# Editing a minibinder against a flavin reductase family protein

The target, a flavin reductase family protein from Chloroflexota: MVTKDIFRNNMSRFATGVTVITTLDNDGNVHGMTANAFTSVCLDPPTILVCVDHRANTYQFVESRKQFGVNILRETQKDIGAYFARKPEDRHDDVHYDHRVSKQGFPMIGGALTSLGCRVVGSEAYGDHTIYIAEVDEIVEGNPGKPLLFFESKWLVTMDSDQP

The starting binder, 79 residues long: DVEEDLALYIFVAQFADRVLESSGGKDERLAQAALAMYSGLIAYFEYKAETSKHPKFYRNLVRSAEELKDEFLREFEAR

Backbone model:
């Protein structure tokens, strides 16, 4: 029988980048959720998917607004990634991050490698998560840089093999 | 009203983009109008950041609008 712990531990062997999914609440405040259940779907139309836990505050705001940001974090943003991986009740404004609103009104995290403004075009509930299919309506490119990585429950960075 | 002010922010950004698209993006009078709209928007959000129940939201819009204004200038001058 595949237990939750066995499943989680073995999924952690799939190295990923790190994203923060951003939404606006009803007061206009930015909410985030760190996620690595993210992938591109197709180029035309430019489409991604994310899987969102029904217990996350992000779920209710994506359901109501049908839009969200995806922020692909750079190596220097580990603290931001860890902060939005906490449960909402454990977030005490003890990590600084810049947030902004894009031209089309998408909430985004400043300084990311890239930020995507995403519009939900479909969704499917499965278990305790919903899979959101979203078209990318806006891209804000960050400066070139190295990604934040996640592997076996550890935050990692790339190494420059050209260095002496 | 947060939603109305967000819609105002989006409207100003869309107007500025249309200025860059129209007439090959070379109309200086329309560019000055777009800059004036950004400046007025920023001043309004600065006021709301001091008077509203939602100061974080409005400070975010000030920072965001300042960046969009600077981007608009760079794009207009590059044409």
């Amino acid at each position: 029988m595949v237990t939750k712990d066995i499943f989680r531990n073995n999924m952690s062997r799939f190295a990923t980048g790190v994203t923060v999914i951003t939404t606006l609440d009803n007061d206009g405040n930015v909410h985030g959720m760190t996620a690595n259940a993210f992938t591109s779907v197709c180029l035309d139309p430019p489409t991604i998917l994310v899987c969102v836990d029904h217990r996350a505050n992000t779920y209710q705001f994506v359901e109501s607004r049908k839009q969200f940001g995806v922020n692909i974090l750079r190596e220097t943003q580990k603290d931001i990634g860890a902060y939005f991986a906490r449960k909402p009740e454990d977030r005490h404004d003890d990590v600084h991050y810049d947030h902004r609103v894009s031209k089309q009104g998408f909430p985004m995290i400043g300084g990311a490698l890239t930020s995507l403004g995403c519009r939900v075009v479909g969704s499917e509930a499965y278990g305790d998560h919903t899979i959101y299919i979203a078209e990318v309506d806006e891209i804000v490119e960050g400066n070139p840089g190295k990604p934040l990585l996640f592997f076996e429950s550890k935050w990692l960075v790339t190494m420059d093999s050209d260095q002496p | 009203d947060v939603e109305e002010d967000l819609a105002l922010y989006i409207f100003v950004a869309q107007f500025a983009d249309r200025v860059l698209e129209s007439s090959g993006g070379k109309d200086e009078r329309l560019a000055q109008a777009a800059l004036a709209m950004y400046s007025g928007l920023i001043a309004y959000f600065e006021y709301k950041a001091e008077t509203s129940k939602h100061p974080k939201f409005y400070r975010n819009l000030v920072r965001s609008a300042e960046e969009l204004k600077d981007e608009f200038l760079r794009e207009f001058e590059a044409r």

The site centers on target residues His99 to Gly105, a strand and the turn beyond it. Here Val101 offers a hydrophobic side chain and backbone hydrogen bonds, flanked by the positive charges of Arg100 and Lys103. The binder meets this stretch with helices 1 and 3, and also reaches the target's Asp27, Gly28, Arg65 and Asp93.

Structures and outcomes alike are computed rather than measured, with each effect judged by comparing the scores of predicted interfaces.

## D17E/S64F

What happens when D17E lengthens an acid on helix 1 and S64F puts a ring on helix 3? The design is inferior to the start by the score. Glu17 retains the salt bridge to target Lys103. Phe64 lies across target His99, Arg100 and Val101, but gives up serine's hydrogen bond to the Val101 backbone, possibly a poor trade.

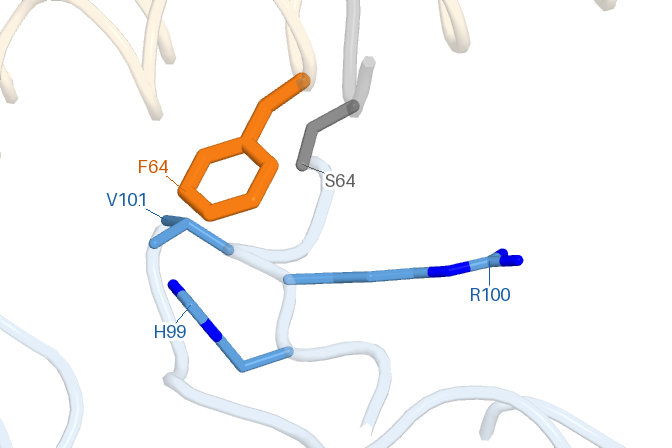
S64F, with the old side chain gray, the new one orange, and target His99, Arg100 and Val101 blue. Throughout, dashed lines are the polar contacts of just the one model drawn; the text follows the consensus of the predictions, so the two can differ.

## S64E

How does glutamate fare at the same position? By the score, S64E is inferior to the start. Glu64 preserves the bond to target Val101 and adds a salt bridge to Arg100, yet binder Tyr9 stops packing against Val101 and Ala13 leaves target Lys103. A longer side chain here may disturb how helix 1 sits.

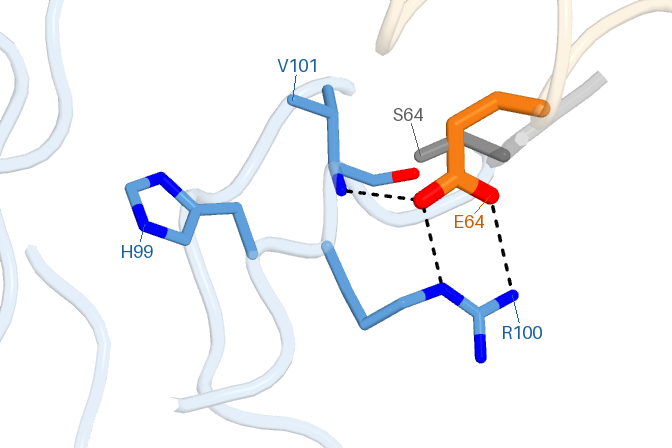
S64E beside target His99, Arg100 and Val101.

## E3D/A13L

What comes of shortening one helix 1 residue with E3D and enlarging another with A13L? The result is far inferior by the score. Asp3 still pairs with target Arg65, and Leu13 touches target Lys103 as alanine does, so the contacts do not explain the drop.

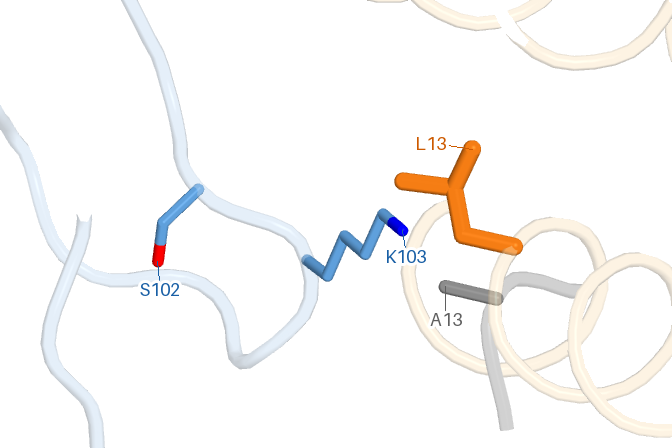
A13L near target Ser102 and Lys103.

## V2E/I10S

What if V2E/I10S makes two hydrophobic residues on helix 1 polar? This design scores as inferior, and the start remains the best design so far. Glu2 loses valine's contact with target Asp27. Ser10 exchanges packing against target Gln104 and Gly105 for a hydrogen bond to the Lys103 backbone, while binder Glu3 loses its salt bridge. These losses may outweigh the new bond.

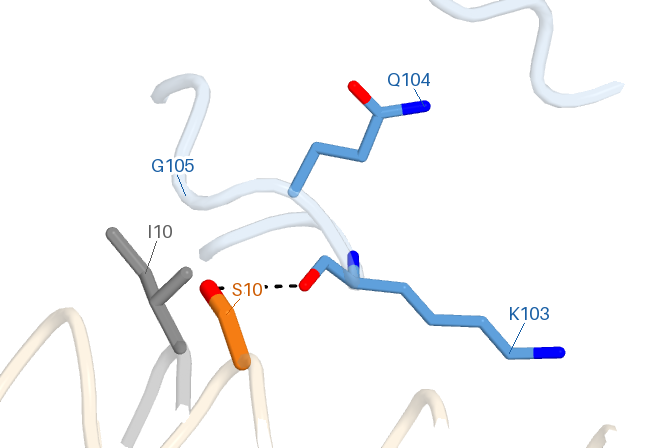
I10S with target Lys103, Gln104 and Gly105.

## L68N

How does L68N, an amide replacing leucine on helix 3, compare? It is superior by the score and is carried forward. Asn68 rests against target Lys103 just as leucine does, and binder Tyr9 gains contact with target Ser102. A polar residue plausibly makes a more suitable neighbor for the charged lysine.

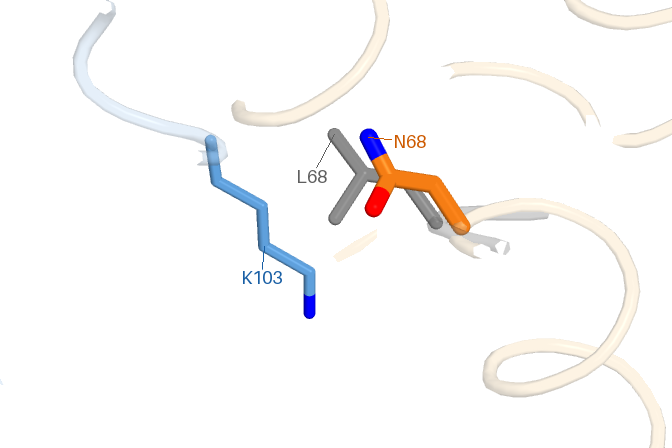
L68N next to target Lys103.

## I10V/D17E

With Asn68 in place, what does I10V/D17E do on helix 1? The pair proves superior by the score and joins the best design so far. The smaller Val10 keeps target Gln104 but lets go of Gly105. Glu17 maintains packing and charge pairing with target Lys103, whose backbone gains a hydrogen bond from binder Gln14. That bond may help, although neither edit can be credited alone.

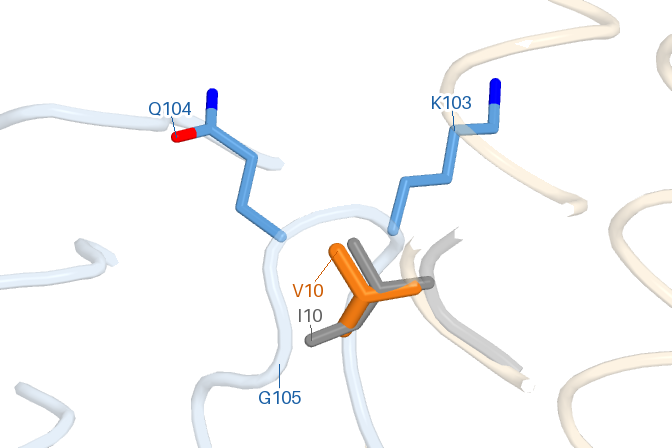
I10V with target Lys103, Gln104 and Gly105.

## N60A/E71W

What follows when N60A/E71W replaces two polar residues on helix 3? The score puts this design as far inferior to the best design so far. Ala60 cannot make asparagine's hydrogen bonds to target His99 and the Arg100 backbone. Trp71 touches target Lys103 but lacks glutamate's salt bridge, and the bond from binder Gln14 also disappears. Losing these polar links is a likely cause.

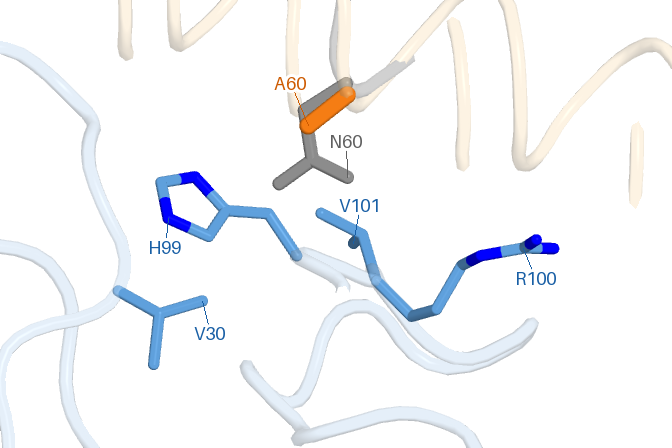
N60A among target Val30, His99, Arg100 and Val101.

## R63Q/S64L

How does helix 3 respond to the neighboring edits R63Q/S64L? The design is far inferior by the score. The edits remove Arg63, which pairs with target Asp98 and bonds to the His99 backbone, along with the serine hydroxyl that bonds to target Val101. No reliable placement is predicted for the variant, so its new contacts are unknown.

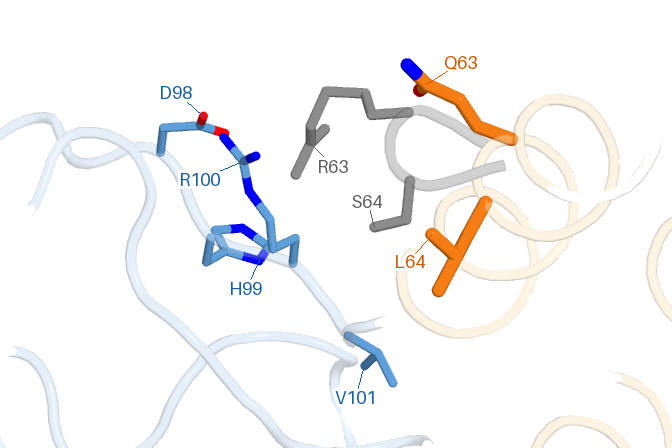
R63Q/S64L with target Asp98, His99, Arg100 and Val101.

## E3M/E17A

What is the effect of E3M/E17A, which turns two helix 1 acids nonpolar? By the score, the outcome is far inferior. The glutamates form salt bridges with target Arg65 and Lys103, which neither replacement can do. This suggests that charge pairing matters, but the modelled complex is too uncertain to read.

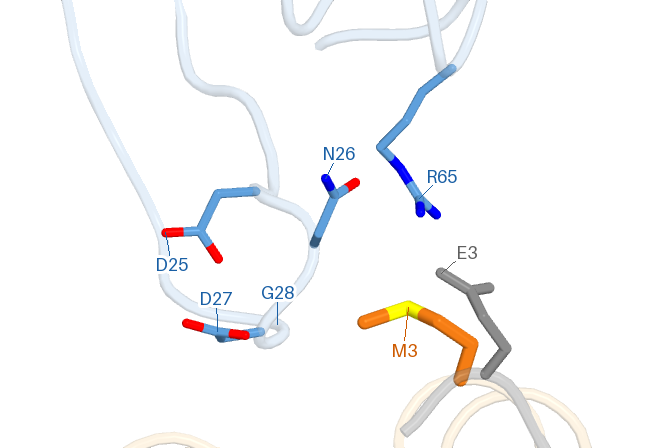
E3M laid onto the earlier design's pose, near target Asp27, Gly28 and Arg65.

## L6R

What does L6R, a positive charge on helix 1, bring? It gives an inferior design by the score. Leu6 only grazes target Leu24, Arg65, Val101 and Gly105. Arg6 settles against Leu24 but brings its charge close to Arg65, and repulsion probably outweighs the added packing.

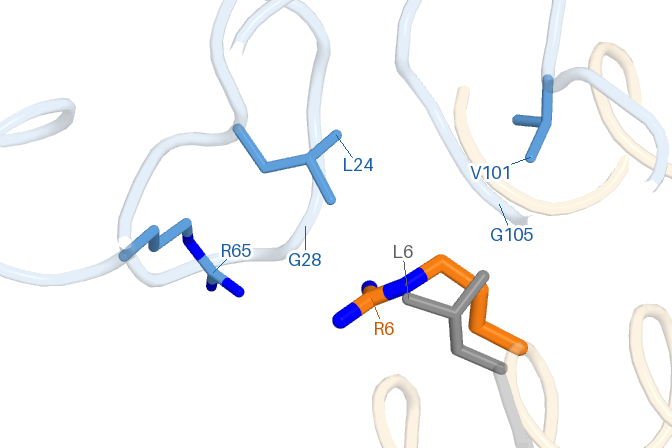
L6R among target Leu24, Arg65, Val101 and Gly105.

## N60T/E67I

What if N60T/E67I places two branched residues on helix 3? This design is superior by the score, and both edits are kept. Thr60 retains the hydrogen bond to target His99 and the packing against His99 and Arg100, though not the bond to Arg100's backbone. Ile67 replaces a salt bridge to Arg100 with packing, perhaps using the arginine's hydrocarbon stem. Each edit's share is unresolved.

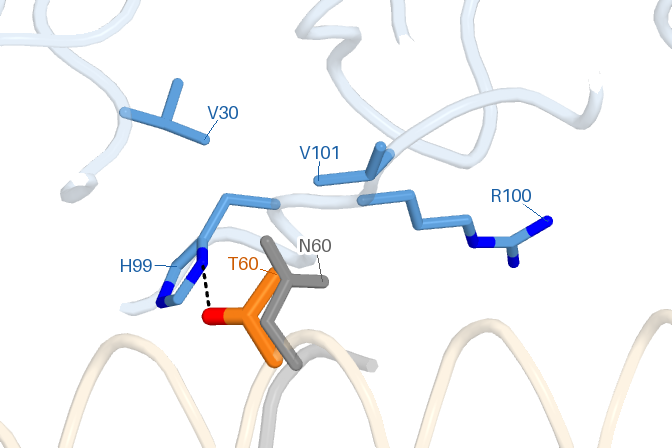
N60T among target Val30, His99, Arg100 and Val101.

## L6Y/H54Y

How do two tyrosines fare, L6Y on helix 1 and H54Y in a loop? Together they are inferior by the score. Tyr54 touches target Asp27 as histidine does, while Tyr6 adds packing against target Leu24, Val101 and Gly105 and a bond to the Gly105 backbone. However, binder Tyr9, Arg63 and Ile67 each lose a contact with the central strand, which may cost more.

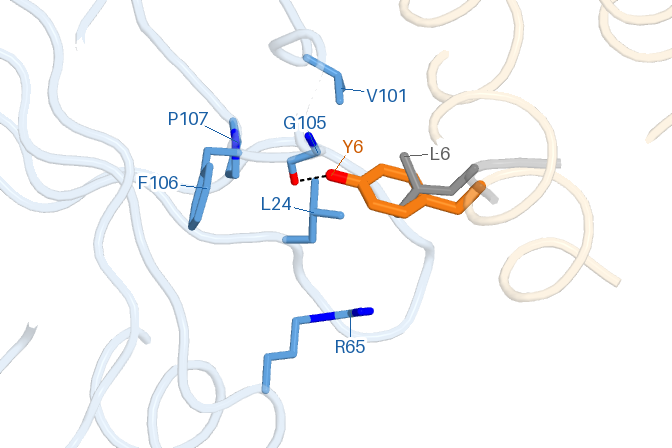
L6Y among target Leu24, Arg65, Val101 and Gly105.

## E17P/I67V

What results from E17P on helix 1 together with I67V on helix 3? A far inferior design, according to the score. Val67 still meets target Arg100, but Pro17 makes no lasting contact, and binder Gln14 loses its bond to target Lys103. Proline removes the charge and tends to disrupt helices, making it the likelier cause.

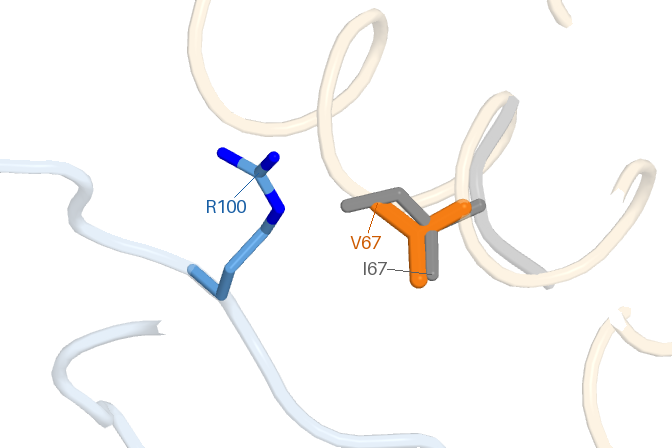
I67V beside target Arg100.

## Y9D/K56N

Where do Y9D on helix 1 and K56N on helix 3 lead? The pair comes out far inferior by the score. Tyr9 covers target Val101 and Ser102 and bonds to the Val101 backbone, whereas Asp9 hardly reaches Val101. Asn56 forfeits the salt bridge to target Asp93 and merely brushes Asn29. Binder Arg63 and Ile67 also lose contacts, so several losses may contribute.

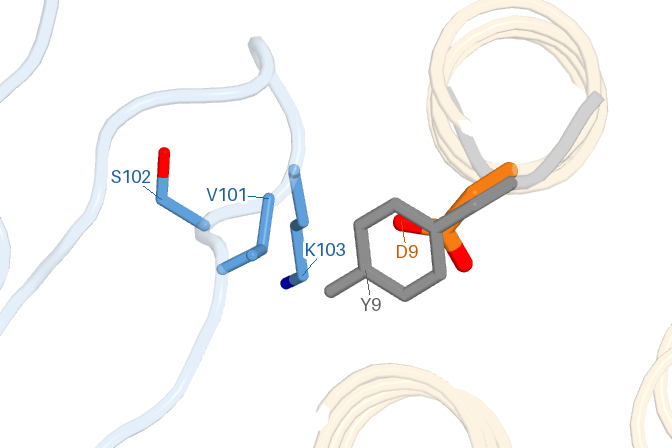
Y9D with target Val101, Ser102 and Lys103.

## Y9R/E71L

What about Y9R on helix 1 with E71L on helix 3? By the score, this design is far inferior. It removes both the ring lying against target Val101 and an acid paired with target Lys103. Arginine may be unwelcome beside this positive patch, but the prediction gives no dependable arrangement in which to check.

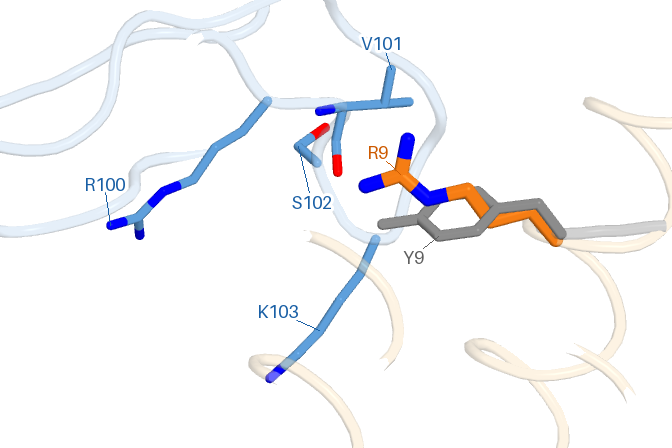
Y9R laid onto the earlier design's pose, with target Arg100, Val101, Ser102 and Lys103.

## What this target wants from a binder

The overall best design carries I10V/D17E/N60T/E67I/L68N. It is far superior to the start by the score, and its interface is predicted with confidence.

Its sequence: DVEEDLALYVFVAQFAERVLESSGGKDERLAQAALAMYSGLIAYFEYKAETSKHPKFYRTLVRSAEINKDEFLREFEAR

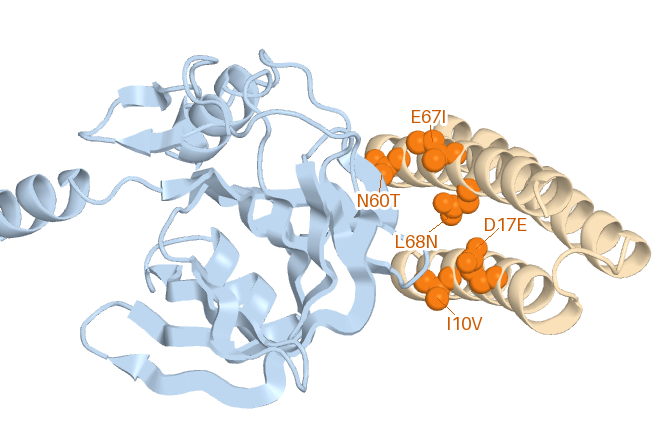
The final complex, with the target pale blue, the binder pale orange, and side chains that differ from the start as orange spheres.

The predictions favor a binder that hydrogen bonds along the target's strand. An aromatic Tyr9 and a small Ser64 meet the backbone of target Val101, while a polar Thr60 and a long, positive Arg63 engage target His99.

Around that center, they favor complementary charges: binder Glu17 and Glu71 for target Lys103, Glu3 for target Arg65, and Lys56 and Arg63 for target Asp93 and Asp98. Binder Val10 and Ile67 supply nonpolar packing against target Gln104 and Arg100, and asparagine is preferred to leucine at binder position 68.

The predictions disfavor larger residues at binder position 64, arginine at 6, proline at 17, charged replacements for Tyr9, and removal of the acids facing target Lys103. Most of these lessons come from paired edits and remain tentative for any single position. Across the designs, an added contact tends not to improve predicted binding when existing contacts with the central strand are lost.